The target was the flagellar protein FlgN from Pontibacter.

Target sequence: MENLVEYLDESLVPLEEKTKTYLDVEHNIRLLEVELLSLQSIRPDFSPDSQDAEQSASAGNLSRKLNDKEKRLAELVEYYKALRQEVINMLPETNRLFELNLGYGPSMVGYFTIDPETHQPLPEPVLRIVH

Starting minibinder sequence: SKVSEIREVLMEFEKSNPPGAIDFIYEFRRARRRSRSEEEFVRAFRPAVRRLAVAYPDDNHDEFIEELLRILQ

Here is the predicted structure of the unmutated complex.
């Protein structure tokens, strides 16, 4: 039995809530990644001799700022991975889309190991959220 | 440098907010951190781009994916 229609009801609320949190964390990661890309463009791309970078007070402050933001990003990425797995575990089946209400009208979520059009295996399974 | 060119492409990619942008930028940062040279960076990042292009087969990505791969030759 296709579960698409039956799972548009209250039984999908935990999945909807988890998916919303997952997307919120994704958004925060994206903001931080863009910020880090911008900050890192100030430094040399490959610094085999870090002595020159460490001898500048400005470089030391930038390095600390980058390290702090990298730590926050790593924490968000770990949380994101955990949320992703929870969403995957809440899906009734793989290789199918399920309709969810994410606050913008219906959205579709599914976890795929096979390309549904070509029937070819994907190199890596992918969680897809479609609006 | 190739790193700088890739960074510019990824920043433009992020503006259009496509699915998978996080993963492309994450793999870029991972490859950059783990590499001591441009050659090591290219060797690490090129396979990641190819893998992600298959995982996110969105027609809107084709131009950016082609540009990334061109730089990574």
């Amino acid at each position: 039995m296709e579960n698409l229609v039956e799972y548009l009801d209250e039984s999908l609320v935990p999945l909807e809530e988890k998916t919303k949190t997952y997307l919120d964390v994704e958004h925060n990661i994206r903001l931080l990644e863009v910020e880090l890309l911008s900050l890192q463009s100030i430094r040399p791309d490959f610094s085999p001799d870090s002595q020159d970078a460490e001898q500048s007070a400005s470089a030391g402050n930038l390095s600390r700022k980058l390290n702090d933001k990298e730590k926050r990003l790593a924490e968000l990425v770990e949380y994101y991975k955990a949320l992703r797995q929870e969403v995957i575990n809440m899906l009734p089946e793989t290789n199918r889309l399920f309709e969810l209400n994410l606050g913008y009208g219906p959205s579709m979520v599914g976890y795929f190991t096979i390309d549904p059009e070509t029937h070819q295996p994907l190199p890596e399974p992918v969680l897809r959220i479609v609006h | 440098s190739k790193v700088s060119e890739i960074r510019e492409v990824l920043m433009e990619f992020e503006k259009s907010n496509p699915p998978g942008a996080i993963d492309f930028i994450y793999e870029f940062r991972r490859a950059r951190r783990r590499s001591r040279s441009e050659e090591e960076f290219v060797r690490a990042f090129r396979p990641a781009v190819r893998r992600l292009a298959v995982a996110y087969p969105d027609d809107n990505h084709d131009e950016f994916i082609e540009e990334l791969l061109r730089i990574l030759q």

All structures and outcomes here were computed, and none was confirmed by experiment.

## Candidate 1: F41V, A55Y

In binder helix 3, Phe41 lay against target Phe46, and Ala55 grazed target Val126. When F41V and A55Y were introduced, the predicted verdict for binding was impairment, and the starting design remained the current lead. No reliable pose emerged. Valine may have been too short to reach Phe46, or tyrosine may have fitted poorly.

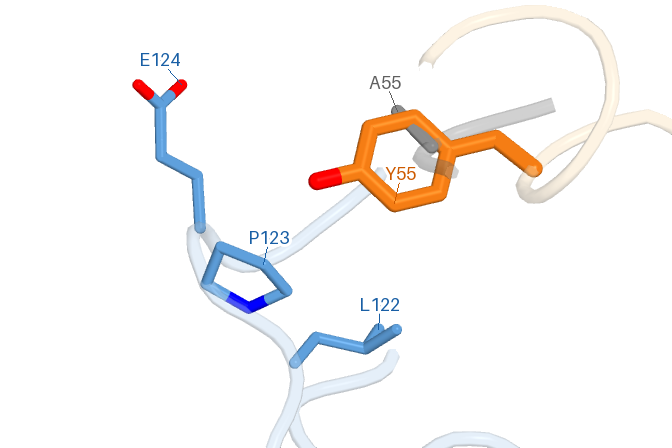
A55Y near target Leu122, Pro123 and Glu124, with the old side chain gray, the new one orange and target residues blue. These views use one predicted model apiece and draw its polar contacts as dashes; the text goes by what most predictions agree on, which may be fewer bonds.

## Candidate 2: E14L, R32L, P57R

Binder Glu14 formed a salt bridge with target Arg30, Arg32 bonded to target Gln40 and Asp45, and Pro57 brushed target Arg128. Set against the current lead, the variant was predicted to bind tighter, and all three mutations were kept.

Leu14 rested on target Arg30, Glu33 and Val34, and Leu32 on target Phe46. From its loop, Arg57 made salt bridges to target Asp115 and Glu117 and a backbone hydrogen bond to Arg128. Binder Arg29 also paired with target Glu33. Reaching the acidic loop plausibly helped, although the leucines' nonpolar packing could have contributed.

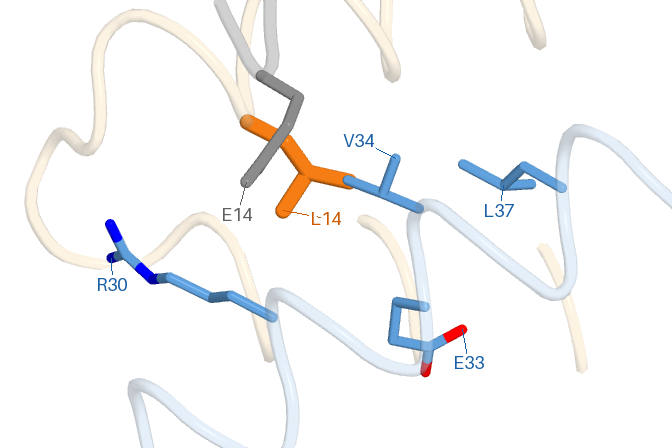
E14L beside target Arg30, Glu33, Val34 and Leu37.

## Candidate 3: I25N, R36T, E38S

Ile25, in binder helix 2, leaned on target Glu33, while binder Arg36 and Glu38 hardly reached target Phe46. For this variant, predicted affinity stayed about level with the current lead, which was retained. Asn25 kept the Glu33 contact and added a hydrogen bond, but binder Arg29 lost its salt bridge there, perhaps an even trade. Thr36 and Ser38 stayed peripheral.

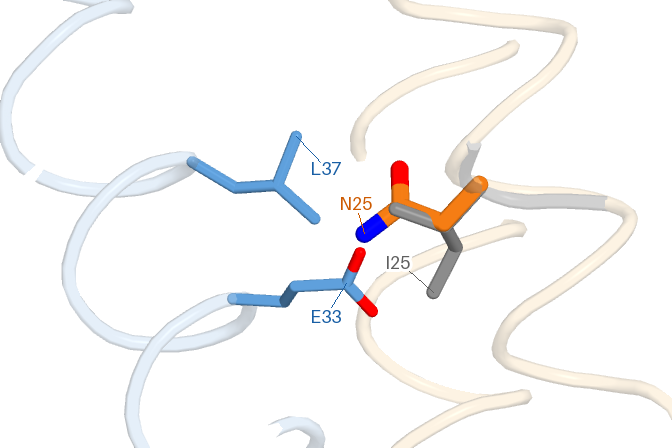
I25N with target Glu33 and Leu37.

## Candidate 4: I22W, R57H

Binder Ile22, in helix 2, nestled among target Glu26, Ile29, Arg30 and Tyr80, and Arg57 paired with target Asp115 and Glu117. What I22W and R57H did to modelled binding was weaken it greatly, and both were dropped. The binder could not be placed reliably. Tryptophan may have overfilled the site, and mostly neutral histidine would replace arginine's charge poorly.

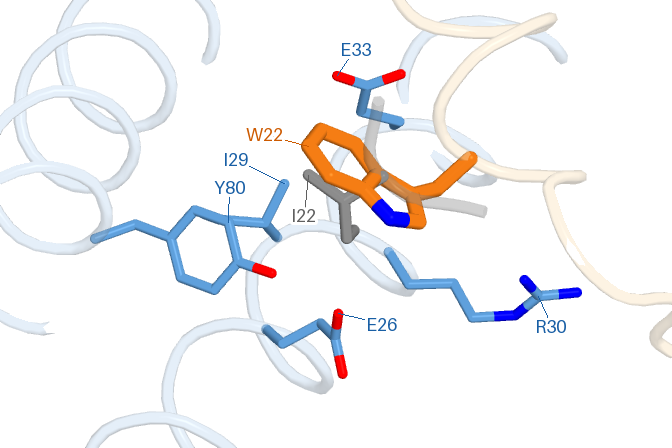
I22W among target Glu26, Ile29, Arg30, Glu33 and Tyr80.

## Candidate 5: S1P, L14E, A55G

Binder Leu14, in helix 1, contacted target Arg30, Glu33 and Val34. Ser1 only skimmed target Asp45, as Ala55 did the area around target Val126. With these mutations in place, the binder appeared in the prediction to match the current lead, and none was adopted. Glu14 regained its Arg30 salt bridge, suggesting that charge pairing could substitute for nonpolar packing here. Pro1 and Gly55 made little or no contact.

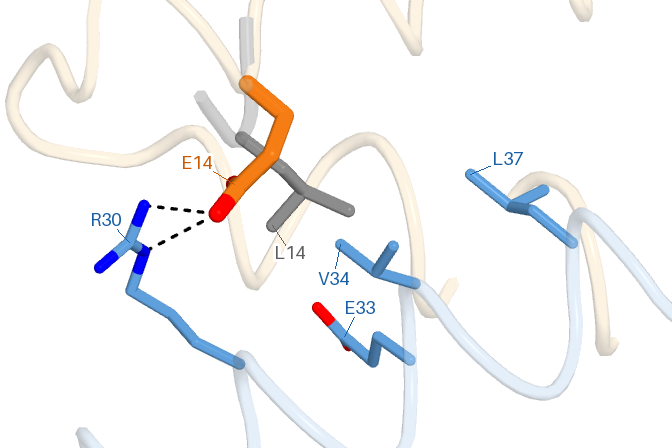
L14E beside target Arg30, Glu33, Val34 and Leu37.

## Candidate 6: G20Y, S37A

Both positions lay in binder loops, Gly20 without a lasting target contact and Ser37 at the edge of target Phe46. Judged against the current lead, G20Y and S37A conferred diminished predicted binding and were discarded. The pose was uncertain, and the old contacts offered no explanation. The loops may have depended on glycine's flexibility or serine's hydroxyl.

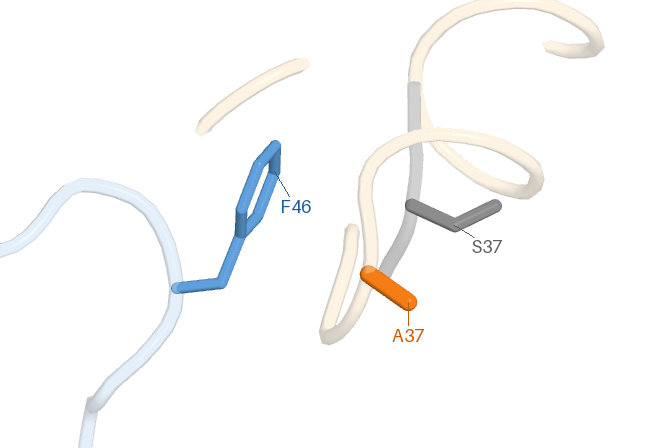
S37A near target Phe46.

## Candidate 7: L14F, E38Q, R57E

Binder Leu14 sat against target Arg30, Glu33 and Val34, Glu38 grazed target Phe46, and Arg57 engaged target Asp115 and Glu117. Once the three mutations were introduced, the computed verdict was impaired binding, so the current lead stood. No dependable pose was found. Glu57 would probably repel the acidic loop, though its effect was not isolated.

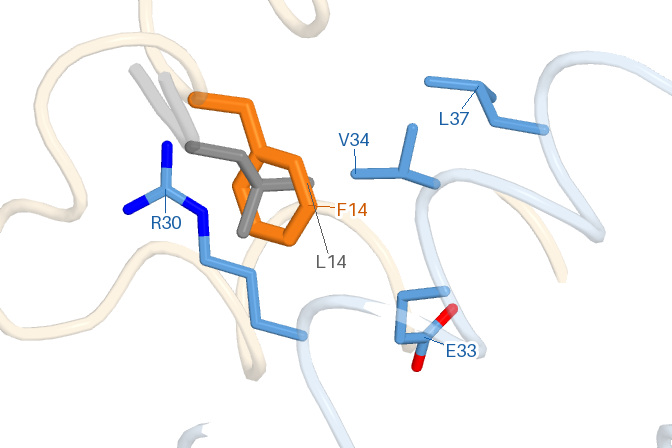
L14F with target Arg30, Glu33, Val34 and Leu37.

## Candidate 8: R7P, L10A

In binder helix 1, Arg7 formed a salt bridge with target Asp45 and touched target Leu37 and Ser41, while Leu10 just reached Leu37. Versus the current lead, the variant was predicted to bind far more weakly and was set aside. Its placement was unresolved. Proline removed the charge and probably disturbed the helix, and alanine may have loosened the binder's own packing.

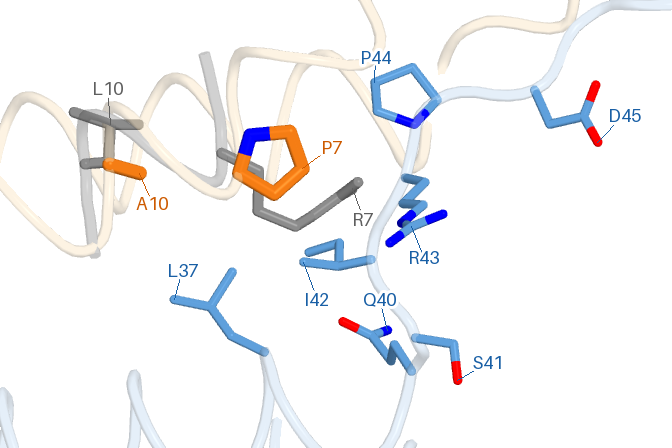
R7P and L10A opposite target Leu37, Gln40, Ser41 and Asp45.

## Candidate 9: A21K, F41M, R51E

Binder Ala21 had no consistent partner, Phe41 met target Phe46, and Arg51 lightly touched target Pro123 and Glu124. For this variant, predicted affinity fell relative to the current lead, and nothing was carried forward. Without a trustworthy pose, the plausible causes were lost aromatic packing at Phe46 and repulsion between binder Glu51 and target Glu124.

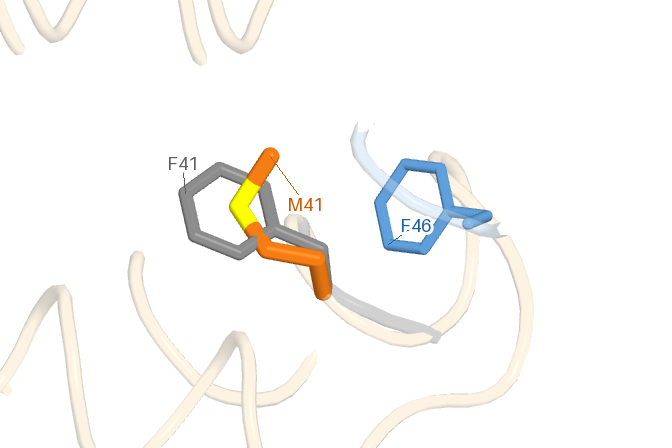
F41M near target Phe46, with the variant laid onto the earlier design's pose.

## Candidate 10: R7E, R29L, E38N

Binder Arg7 paired with target Asp45, and Glu38 skirted target Phe46. In helix 2, Arg29 paired with target Glu33, hydrogen-bonded to target Gln40 and lay along target Leu36. The mutations weakened predicted binding sharply and were rejected. No clear pose resulted, but neither arginine's salt bridge could have survived, and Glu7 may have repelled Asp45.

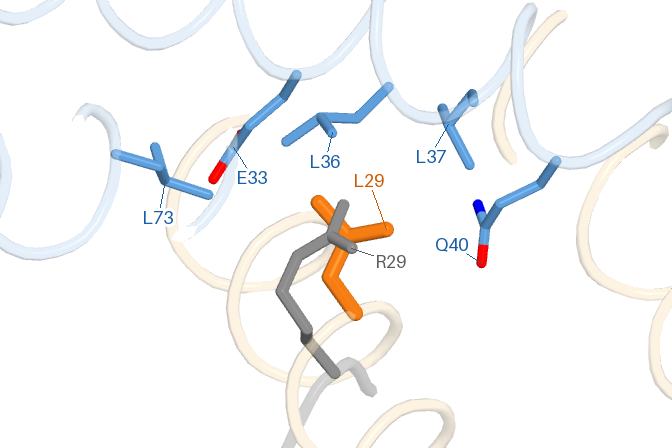
R29L among target Glu33, Leu36, Leu37, Gln40 and Leu73.

## Candidate 11: D23E, R51Y

Binder Asp23, in helix 2, made a salt bridge with target Arg84, and Arg51 brushed target Pro123 and Glu124. With D23E and R51Y in place, the binder was predicted to underperform the current lead, which was kept. The pose was unreliable. D23E preserved its charge, so losing the positive charge near Glu124 seemed the likelier cause.

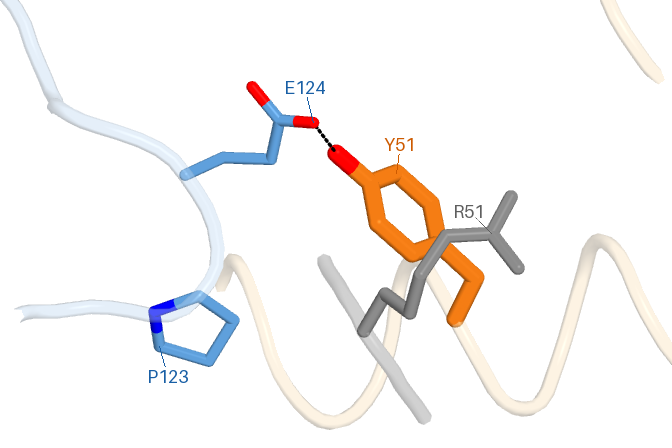
R51Y beside target Pro123 and Glu124.

## Candidate 12: I22V, D23E

Binder Ile22 contacted target Glu26, Ile29, Arg30 and Tyr80, and Asp23 paired with target Arg84. Judged against the current lead, I22V and D23E conferred improved predicted binding, and both were carried forward.

Val22 kept those partners except Tyr80, and Glu23 kept the salt bridge. Binder Ile25 reached target Leu37, and binder Tyr26 gained a backbone hydrogen bond to target Glu33, while Arg29 lost its pairing there. A smaller branched residue beside a longer acid may have let helix 2 settle better. Since D23E also appeared in candidate 11, its effect probably depended on its companion or was outweighed there.

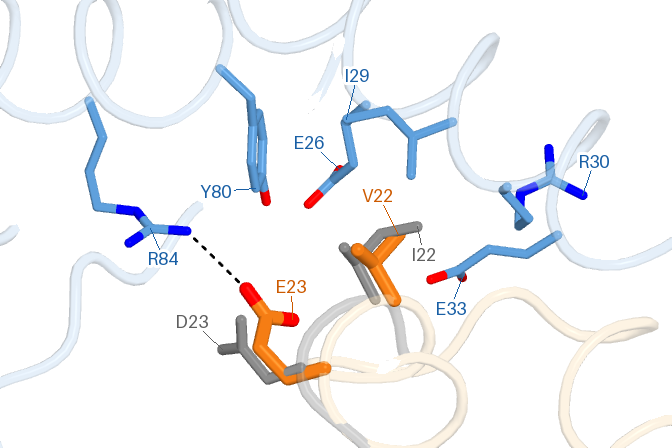
I22V and D23E with target Glu26, Ile29, Arg30, Tyr80 and Arg84.

## Candidate 13: V3Y, L14F, R57Y

Binder Val3 rested on target Asp45 and Phe46, Leu14 on target Arg30 and Val34, and Arg57 bridged target Asp115 and Glu117. When all three became aromatic, the predicted verdict was severe impairment, and the current lead was unchanged. No credible pose was obtained. Lost salt bridges at position 57 and crowding along helix 1 were both possible causes.

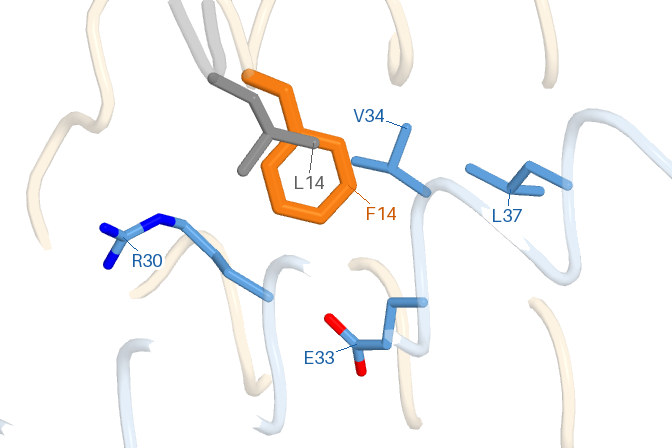
L14F near target Arg30, Glu33, Val34 and Leu37.

## Candidate 14: M11Q, E23D, S37A

Binder Met11, in helix 1, covered target Val34 and Leu37, Glu23 paired with target Arg84, and Ser37 grazed target Phe46. Compared with the current lead, the variant was expected to bind much more weakly and was dropped. Its pose remained uncertain. Polar glutamine may have suited the nonpolar patch poorly, but the shorter acid or the loop mutation could also have mattered.

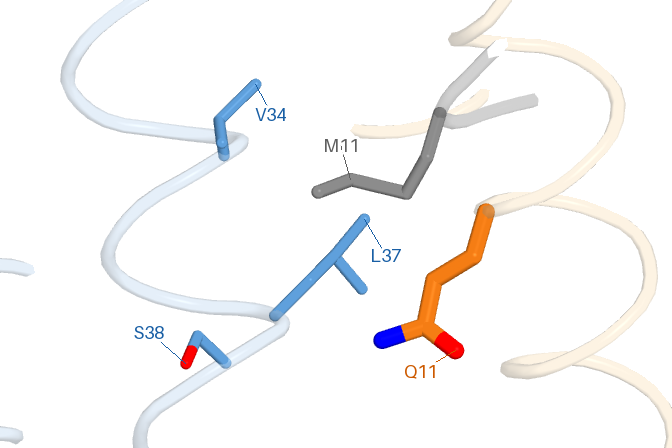
M11Q opposite target Val34, Leu37 and Ser38.

## Candidate 15: S1H, L14M

Binder Ser1 scarcely met target Asp45, and Leu14 lay on target Arg30 and Val34. For this variant, computed affinity stayed roughly level, so the current lead remained. His1 found no stable partner, while Met14 kept Val34 and made a backbone hydrogen bond to Arg30. Position 14 again seemed tolerant of a flexible side chain.

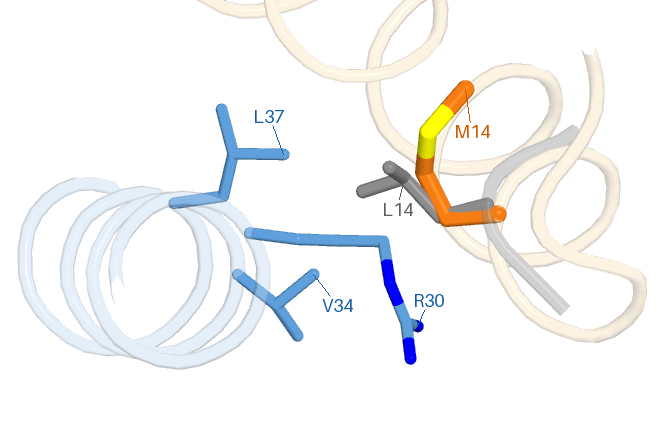
L14M beside target Arg30, Val34 and Leu37.

## Candidate 16: S4R, M11A, N17G

Binder Ser4 had no lasting contact, Met11 covered target Val34 and Leu37, and loop residue Asn17 hydrogen-bonded to target Arg30. What the mutations did to predicted binding was strengthen it, and this variant became the current lead.

Arg4 had no regular partner, Ala11 only grazed the patch, and Gly17 made a backbone hydrogen bond to Arg30. Binder Phe13 gained a similar bond, Leu14 reached target Glu33, and Lys15 reached target Val34, although binder Arg7, Val22 and Tyr26 lost some contact. Smaller side chains may have let the end of helix 1 approach more closely.

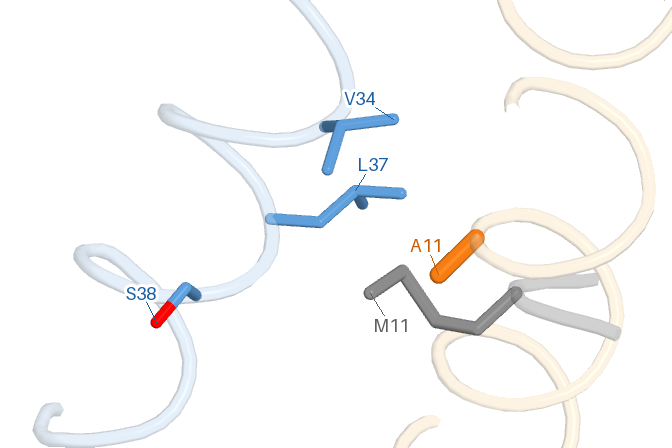
M11A opposite target Val34, Leu37 and Ser38.

## Candidate 17: K15S, S37A

Binder Lys15 leaned on target Val34, and Ser37 lay at the margin of target Phe46. With K15S and S37A in place, the modelled binder underperformed the current lead, and neither was kept.

Ser15 hardly reached Val34, and Ala37 stayed marginal. Binder Phe13 lost its bond to target Arg30, and helix 2 lost packing against target Tyr80 and Lys81, despite new contacts from binder Pro19 and Gly20. Lysine's long aliphatic stem may have been useful, but every candidate containing S37A had fared worse, leaving the cause open.

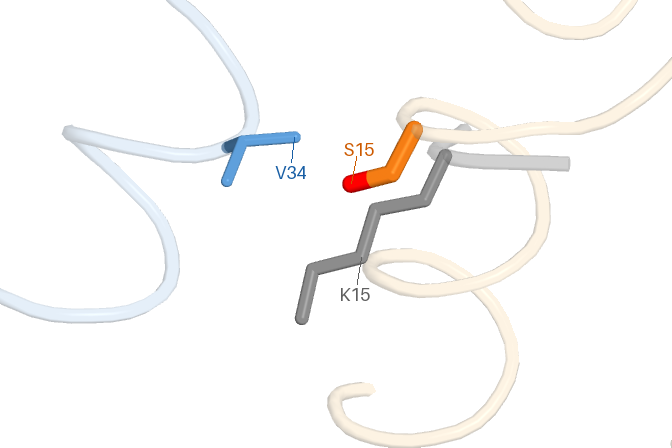
K15S beside target Val34.

## Candidate 18: E23K, R57K

In the current lead, binder Glu23 hydrogen-bonded to target Tyr80, and Arg57 paired with target Asp115 and Glu117. Judged against that design, E23K and R57K conferred greatly diminished predicted binding and were discarded.

Lys57 kept the salt bridges but lost the packing against Glu117. Lys23 paired with target Glu124 and binder Arg29 with target Glu70, while binder Phe13, Ile25 and Tyr26 lost contacts. Reversing the charge near target Arg84 may have shifted the binder, although R57K could have shared the blame.

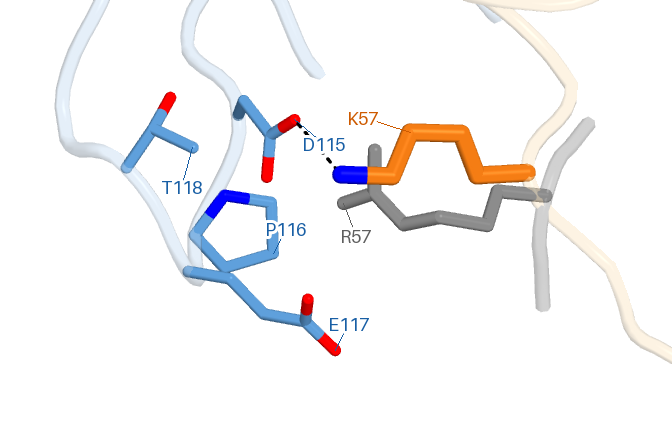
R57K with target Asp115, Pro116, Glu117 and Thr118.

## Candidate 19: P19E, A55L

Binder loop residue Pro19 brushed target Glu26, Arg30 and Ile129, and Ala55 sat on target Val126. When P19E and A55L were introduced, the predicted verdict was improvement over the current lead, and both were kept.

Glu19 formed a salt bridge with target Arg128 and a hydrogen bond to the backbone of target Ile129. Leu55 spread across target Leu122, Glu124 and Val126 and made a backbone hydrogen bond to Arg128, which binder Tyr56 now also touched. Helix 2 lost some packing, but binder Glu27 no longer lay near the like-charged target Glu124. Both mutations plausibly improved the hold on the target's strand.

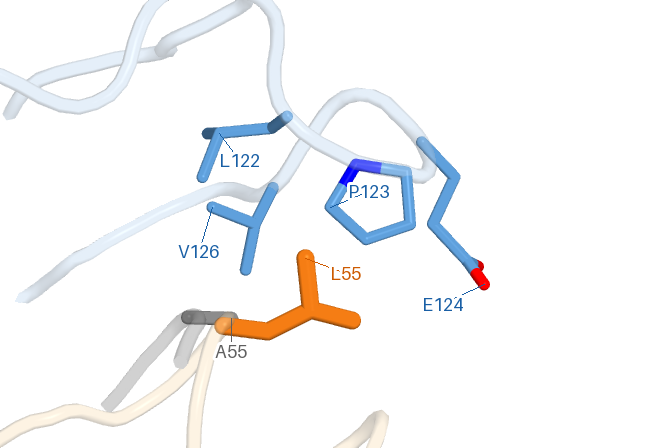
A55L against target Leu122, Pro123, Glu124 and Val126.

## Final design

Candidate 19 was the best overall, with a confidently modelled interface and far better predicted binding than the start. It carried S4R, M11A, E14L, N17G, P19E, I22V, D23E, R32L, A55L and P57R.

Final sequence: SKVREIREVLAEFLKSGPEGAVEFIYEFRRALRRSRSEEEFVRAFRPAVRRLAVLYRDDNHDEFIEELLRILQ

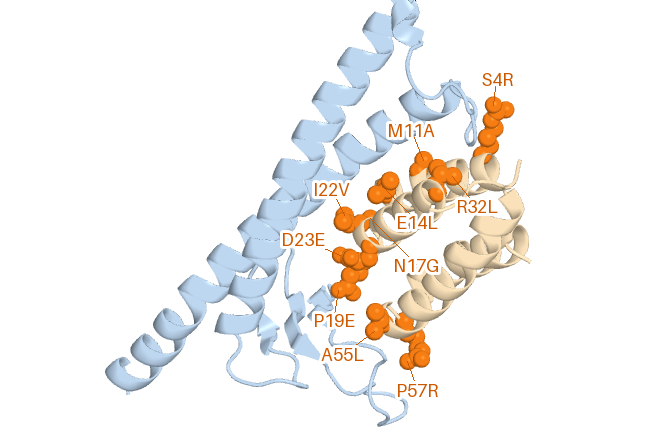
The final complex, with the target pale blue, the binder pale orange and side chains that differ from the start as orange spheres.

## What the predictions favored

Along the target helix from Ile29 to Gln40, the predictions favored moderate aliphatic packing from binder Leu14, Val22, Ile25 and the stem of Lys15, with small residues at 11 and 17. Position 14 also tolerated glutamate or methionine. Binder Val3, Leu32 and Phe41 gave target Phe46 a nonpolar surround, while Val54, Leu55 and Tyr56 covered the target stretch from Leu122 to Arg128.

They also favored complementary charges: binder arginines at 7, 29, 51 and 57 facing target Asp45, Glu33, Glu124 and Asp115 respectively, and glutamates at 19 and 23 facing target Arg128 and Arg84.

Because mutations came in groups, individual effects remained inferences. With that caution, the predictions argued against replacing those arginines, placing a positive charge at binder position 23, adding aromatic bulk at 3, 14, 20 or 22, putting proline in helix 1, or giving up Ser37 or Phe41.